Designing a minibinder against a DUF6265 domain

The site on this DUF6265 domain-containing protein from Flavobacteriia poses a chemical problem: its strands and loops mix greasy side chains with charged ones and exposed backbone. A binder must cover the greasy parts without stranding polar groups away from water. Ours is a helical protein of 94 residues, with a long loop between helices 2 and 3.

Target: MKSILLIVVALLFLSCKNETGDTTNFSWLSGSWSRVEEAGENKTYEKWIPTINGNYNGHGFTLHKKDTVFEEFLSIKPLSKLSKGKESSWVLKVTGVNEEPTIFNIEDTTVNSFTAVNLENEFPTHIRYSYKNDTLKALVSNDSLQIDFKFIKQ

Starting binder: DEKELQEKYRRVRRILMRLLKRLKERRERGGHHHHGHDEAHLDALIAKVQKVLEAFQFAPRSGKPKTKKQLKYVEELIEEALEVIEEVIEALAQ

Predicted structure:
């Protein structure tokens, strides 16, 4: 009995210490976020929740004088069986912006950041999400324009 | 109609992005003449175009405006953008 308890405790301890960063690659994104340093009367929000399958769903929207003037739905999920991006197994899918979904290949993933790339898109071609010091940043860009979003938790 | 407004929005945004690129290219070449007045004017135009483009990023790309307020908001953005486009074209033509 005592030997079994020690093994179970050791396994739990090792599991906590030895868990990989795979879930932490996107888990830092989870929460309800409010944009700060936003000029004018616009208020921008982004919400991310994990799914049962280990994916992530996002919802971004902007209010202008209490009316919704921008809204998009996002998901982070595995690429299908055959990937066009050799190194990435994840995509960012954006819907509600264009008539068709926009797919970005996720690249350069770290423990607290990633870059989503679609060079066929007019704008944006790059979306970089990063988390540092309780701040979620999204940099939305192409070769001509960069828009920096700085979010804090609600 | 909503489709016509969306097409106009996309066209105006594309023009603004092209003008922004041209402004930045002229700003970089102006280094030979490198005097603050001309550079300050170009910097002001770049900032103005960027501000309008940021507002266009959040205009109804996610779907169609459903209320008269949302339609009016997009129409006002387009009007502002056209004024900025005229100003930039004049500046680039000298």
């Amino acid at each position: 009995m005592k030997s079994i308890l020690l093994i179970v405790v050791a396994l739990l301890f090792l599991s906590c210490k030895n868990e990989t960063g795979d879930t932490t690659n996107f888990s830092w994104l989870s929460g309800s976020w409010s944009r700060v340093e936003e000029a004018g009367e616009n208020k921008t929000y982004e919400k991310w929740i994990p799914t049962i399958n280990g994916n992530y769903n996002g919802h971004g929207f902007t209010l202008h004088k209490k009316d919704t003037v921008f809204e998009e739905f996002l998901s982070i999920k595995p690429l299908s069986k055959l990937s066009k991006g050799k190194e990435s197994s994840w995509v960012l899918k954006v819907t509600g912006v264009n008539e068709e979904p926009t797919i970005f290949n996720i690249e350069d993933t770290t423990v607290n950041s990633f870059t989503a790339v679609n060079l066929e898109n007019e704008f944006p071609t790059h979306i970089r999400y990063s988390y540092k010091n309780d701040t979620l940043k999204a940099l939305v860009s192409n070769d001509s324009l960069q828009i920096d979003f700085k979010f804090i938790k609600q | 109609d909503e489709k016509e407004l969306q097409e106009k929005y996309r066209r105006v945004r594309r023009i603004l992005m092209r003008l922004l690129k041209r402004l930045k290219e002229r700003r970089e070449r102006g280094g030979h003449h490198h005097h603050g007045h001309d550079e300050a004017h170009l910097d002001a135009l770049i900032a103005k175009v960027q501000k309008v483009l940021e507002a266009f990023q959040f205009a109804p790309r996610s779907g169609k405006p459903k209320t008269k307020k949302q339609l009016k908001y997009v129409e006002e953005l387009i009007e502002e953008a056209l004024e900025v486009i005229e100003e930039v074209i004049e500046a680039l033509a000298q």

All structures and effects on binding here come from computer prediction, with none measured. Each trial makes its swaps in the binder, on the best design so far, and is compared with that design.

1. What happens with E54Y/Q70H, in helix 2 and the loop? Prediction: affinity decreases, and the swaps are dropped. Binder E54 had formed a salt bridge with target R35, and Q70 a hydrogen bond to the backbone of target T68. Losing either could matter, but the variant cannot be placed reliably, so the cause stays open.

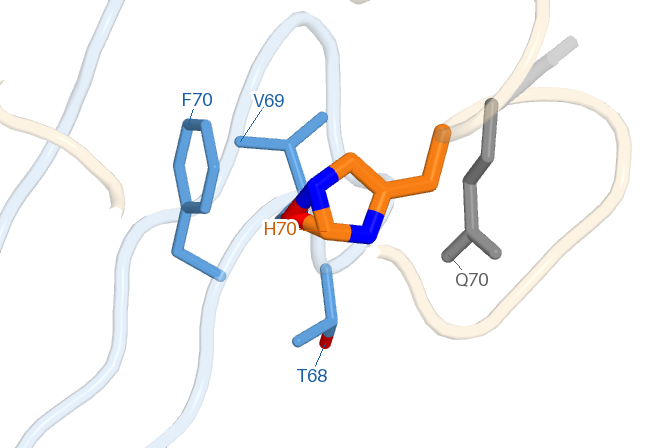
Q70H beside target T68, V69 and F70; close-ups show old side chains in gray, new ones in orange and target residues in blue. Dashes in these pictures mark polar contacts in a single prediction; some don't hold up in repeat predictions, and the text doesn't count them.

2. How does L53I/Y73M, in helices 2 and 3, fare? Prediction: affinity stays about level, and neither swap is kept. The binder moves somewhat, but I53 still meets target L145, and M73 covers target H64 and V69 as tyrosine did. Both positions seem to accept another hydrophobic shape.

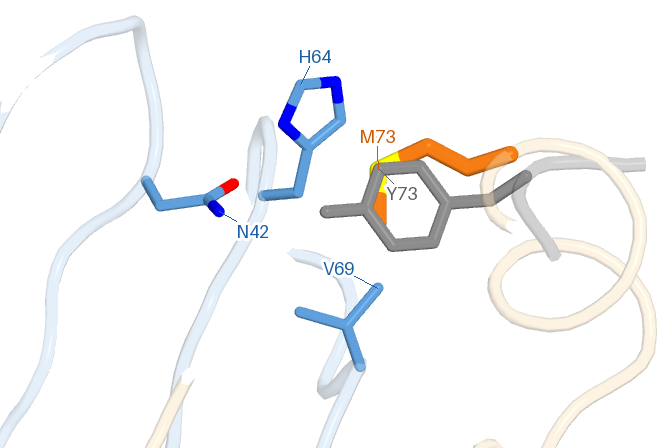
Y73M with target N42, H64 and V69.

3. What does A59I do in the loop? Prediction: it makes little difference, and alanine stays. Like alanine, isoleucine only grazes target F70, so the extra carbon appears to find little to bury against.

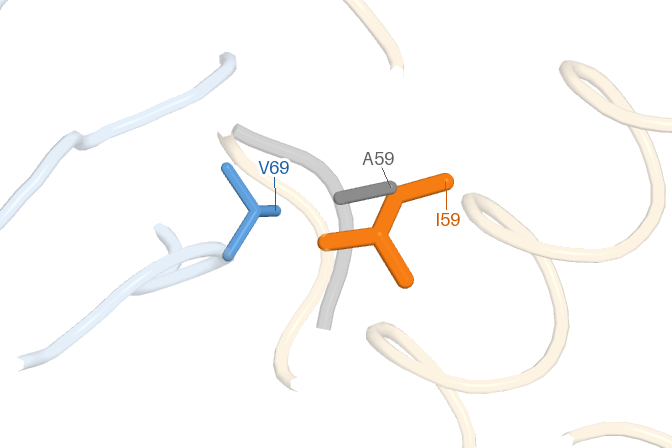
A59I near target V69.

4. What follows from R14S in helix 1? Prediction: affinity is essentially unchanged, and arginine remains. Serine gives up the salt bridge to target E122 and hardly reaches that residue. This pairing apparently adds little, as is common when water competes for the charges.

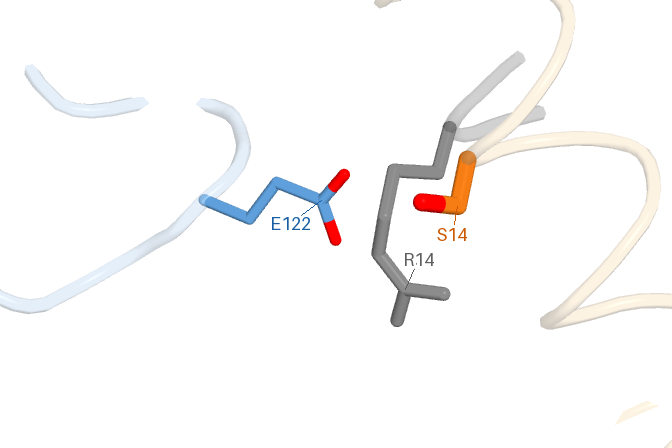
R14S and target E122.

5. Does K66L, in the loop, change anything? Prediction: affinity increases, making this the best design so far. Neither side chain holds a lasting target contact, so any explanation is indirect. The binder resettles: its M17 reaches target L145, and its K21 pairs with target D143 and rests against S144. Leucine may alter the loop's preferred shape.

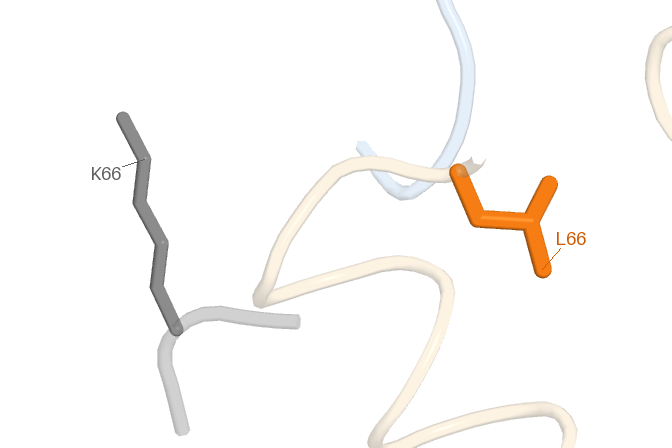
K66L with the binders superimposed and no target residue near enough to draw.

6. What about the loop pair P60D/K69Y? Prediction: it badly underperforms in silico and is discarded. Binder P60 had lain against target F149, while K69 only brushed target T68. Replacing a rigid, nonpolar ring with a charge beside an aromatic residue is a plausible cause, but no dependable bound arrangement emerges, and the swaps cannot be separated.

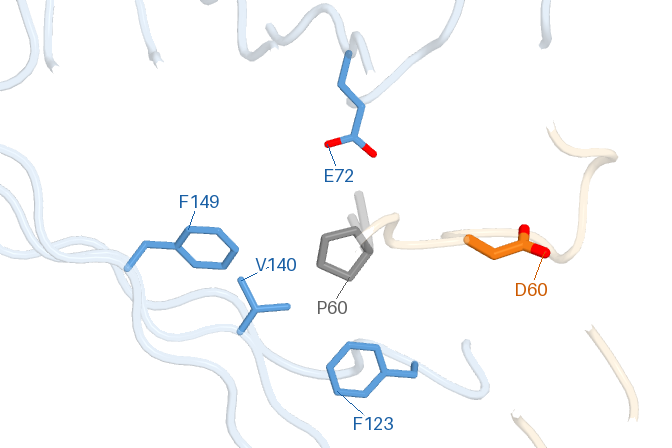
P60D overlaid near target E72, F123, V140 and F149.

7. How does M17L/Q57F, in helix 1 and the loop, compare? Prediction: the designs come out about even, so the pair is left behind. Binder F57 adds target V140 and F149 to glutamine's partners, F123 and I147. Binder L17 keeps target F123 but loses methionine's reach to E122 and L145. Gains and losses may cancel as the binder repositions.

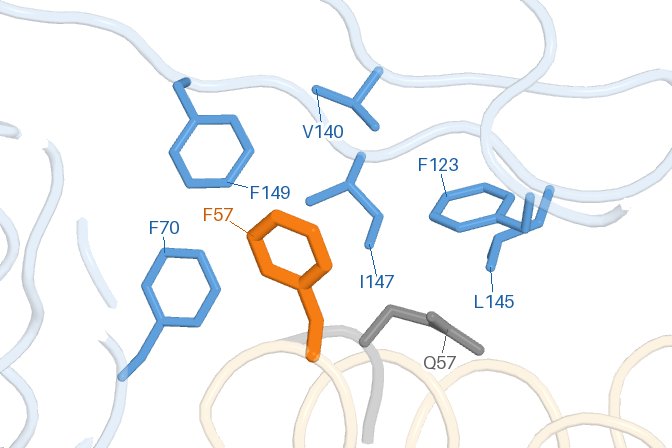
Q57F among target F70, F123, V140, L145, I147 and F149.

8. What comes of A59G/Q70N in the loop? Prediction: affinity increases greatly, and both swaps carry forward. Binder G59 lightly touches target F70, E72 and F149, while the shorter amide at 70 moves its hydrogen bond from the backbone of target V69 to that of T68. In the adjusted complex, binder F58 makes a backbone hydrogen bond to target T62, and binder Q57 reaches target F149. Glycine's flexibility and asparagine's shorter reach might each help seat the loop; neither is tested alone.

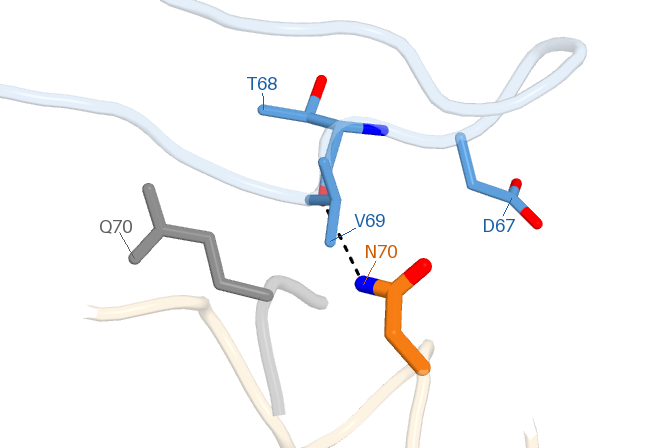
Q70N, with the binders superimposed, beside target D67, T68 and V69.

9. Where does F58H/P60N take the loop? Prediction: affinity decreases sharply, so both swaps are dropped. Binder H58 retains target F70 but loses T62 and V69, and binder N60 leaves target A138 and F149 for F123. Binder R61 also slips off target L74 and L92. More polar side chains probably suit this greasy surface poorly, though the blame cannot be divided.

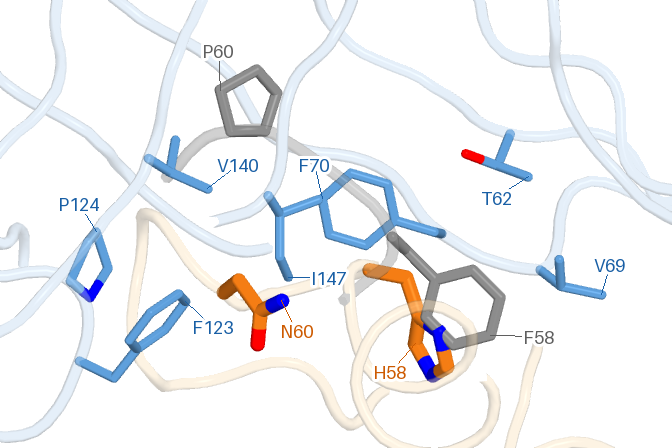
F58H/P60N with target T62, V69, F70, F123, P124, V140 and I147.

10. What does the loop swap Q57F do on its own? Prediction: it underperforms by a wide margin in silico, and glutamine stays. The ring keeps target F123 and I147 but trades F149 for L145; binder R13 and L66 lose target F123 and V69, respectively. Trial 7 tolerated phenylalanine alongside M17L and before A59G/Q70N, so its fit seems to depend on the surrounding binder.

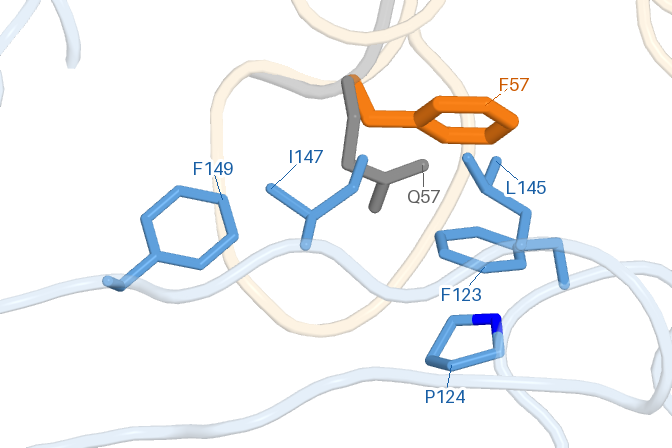
Q57F amid target F123, P124, L145, I147 and F149.

11. And P60I, also in the loop? Prediction: affinity decreases, and proline is retained. Isoleucine adds target I127, Y129, V140 and F151 to proline's A138 and F149, yet the backbone hydrogen bond from binder F58 to target T62 disappears. Proline's constraint on the loop may be worth more than the extra contact.

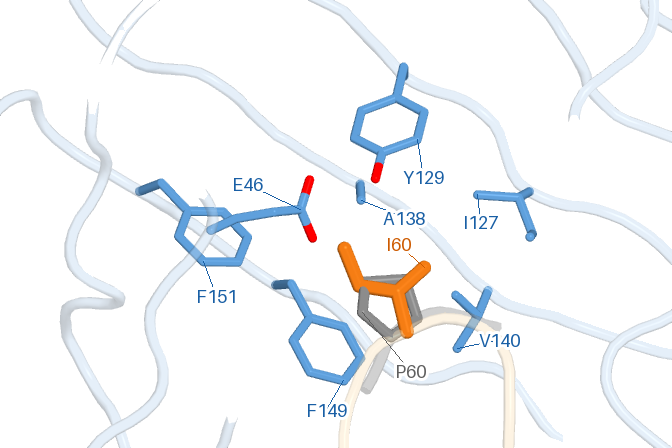
P60I with target E46, I127, Y129, A138, V140, F149 and F151.

12. What is the effect of R61W/G63F in the loop? Prediction: the pair outperforms in silico and joins the best design so far. Binder R61 had formed salt bridges with target E46 and E72 while lying among L74, L92, V94, F104 and I127. Tryptophan gives up the bridges, keeps those hydrophobic neighbors and a hydrogen bond to target Y129, and reaches target F114 and A116. A large ring with a hydrogen-bond donor plausibly suits this pocket. Binder F63, like glycine, merely skims target F70, but may share the credit.

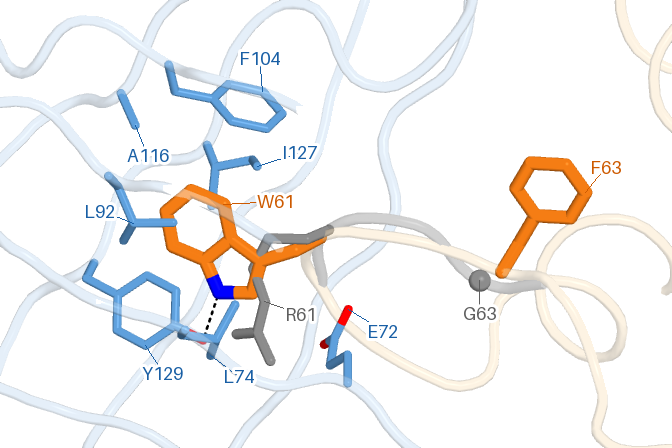
R61W/G63F with target E72, L74, L92, F104, A116, I127 and Y129.

13. Does K24Q in helix 1 matter? Prediction: affinity holds roughly steady, and lysine stays. Glutamine preserves the hydrogen bond to the backbone of target S144 and adds further contact with that serine. A polar donor seems sufficient, charged or neutral.

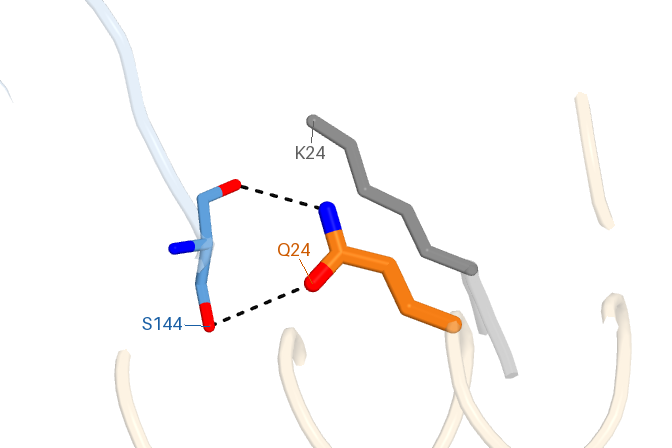
K24Q beside target S144.

14. How does the loop respond to F63N? Prediction: affinity decreases, so phenylalanine remains. Only a faint contact with target F70 is lost directly, but binder W61 also loses target F104 and F114, and binder P60 loses target Y129. Phenylalanine may support the loop shape that seats these neighbors.

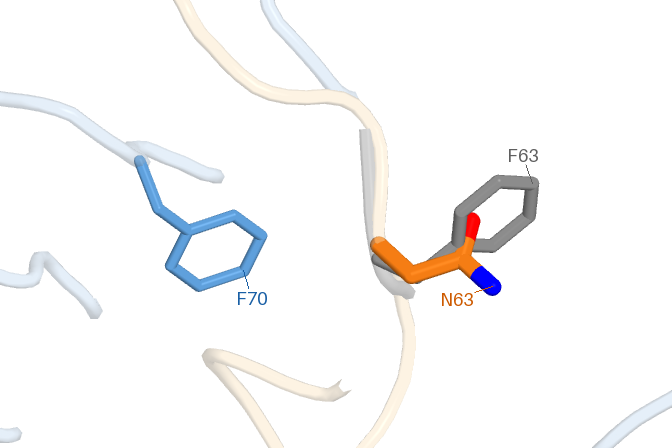
F63N near target F70.

15. What results from L20V/S62A, in helix 1 and the loop? Prediction: affinity decreases steeply, and neither swap is adopted. The shorter V20 no longer covers target L145. Binder S62 had hydrogen-bonded to target E72, through backbone as well as side chain, and touched target V97; alanine loses these interactions, and binder K64 also lets go of V97. Either swap could account for the decline.

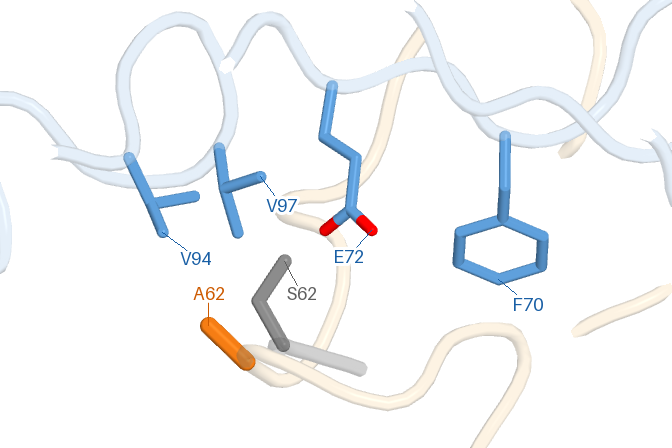
S62A with target F70, E72, V94 and V97.

16. What does R18K do in helix 1? Prediction: affinity is much the same, and arginine is kept. Neither residue engages the target consistently, and the positive charge is conserved.

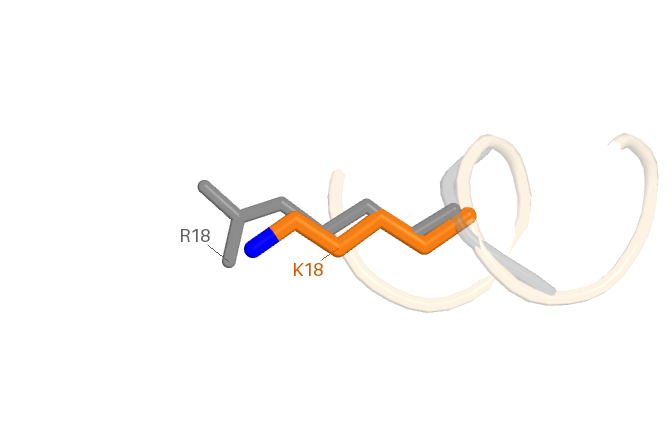
R18K, with no target residue close enough to draw.

The best design overall comes from trial 12 and carries A59G/R61W/G63F/K66L/Q70N. It far outperforms the start in silico, with a confidently modelled interface.

Final binder: DEKELQEKYRRVRRILMRLLKRLKERRERGGHHHHGHDEAHLDALIAKVQKVLEAFQFGPWSFKPLTKKNLKYVEELIEEALEVIEEVIEALAQ

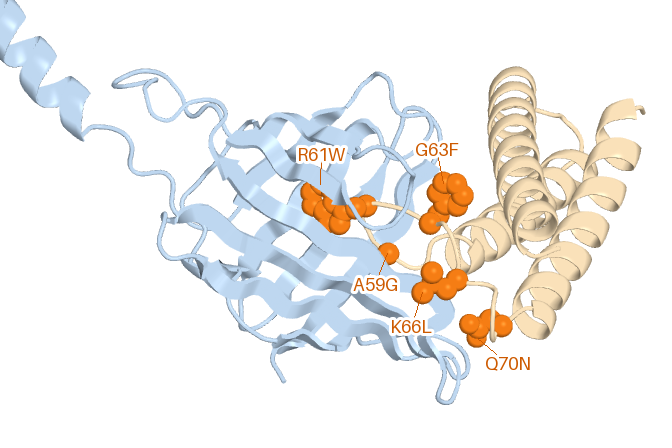
The final complex, with the target pale blue, the binder pale orange and side chains that differ from the start as orange spheres.

What does this target want from a binder? The predictions favor a loop that places nonpolar rings against the target's strands: F58 on target T62, V69 and F70, P60 on target Y129, A138, F149 and F151, and W61 in the hydrophobic pocket, hydrogen-bonded to target Y129. Polar partners flank these, with binder S62 bonding to target E72 and binder N70 to the backbone of target T68. Binder G59, F63 and L66 may help shape the loop, and L66 ends up against target T68, V69 and F70. Several of these preferences rest on paired swaps.

On the helices, the favored design keeps hydrophobic M17, L20 and L53 around target L145, and Y73 over target H64 and V69, while binder positions 14, 18 and 24 tolerate the polar replacements tried. The predictions argue against replacing P60, putting asparagine at 63 or phenylalanine at 57 in the final loop, making 58 and 60 more polar together, or trimming 20 and 62 together. Extra contact alone does not ensure higher predicted affinity, so judge each swap also by what its neighbors lose.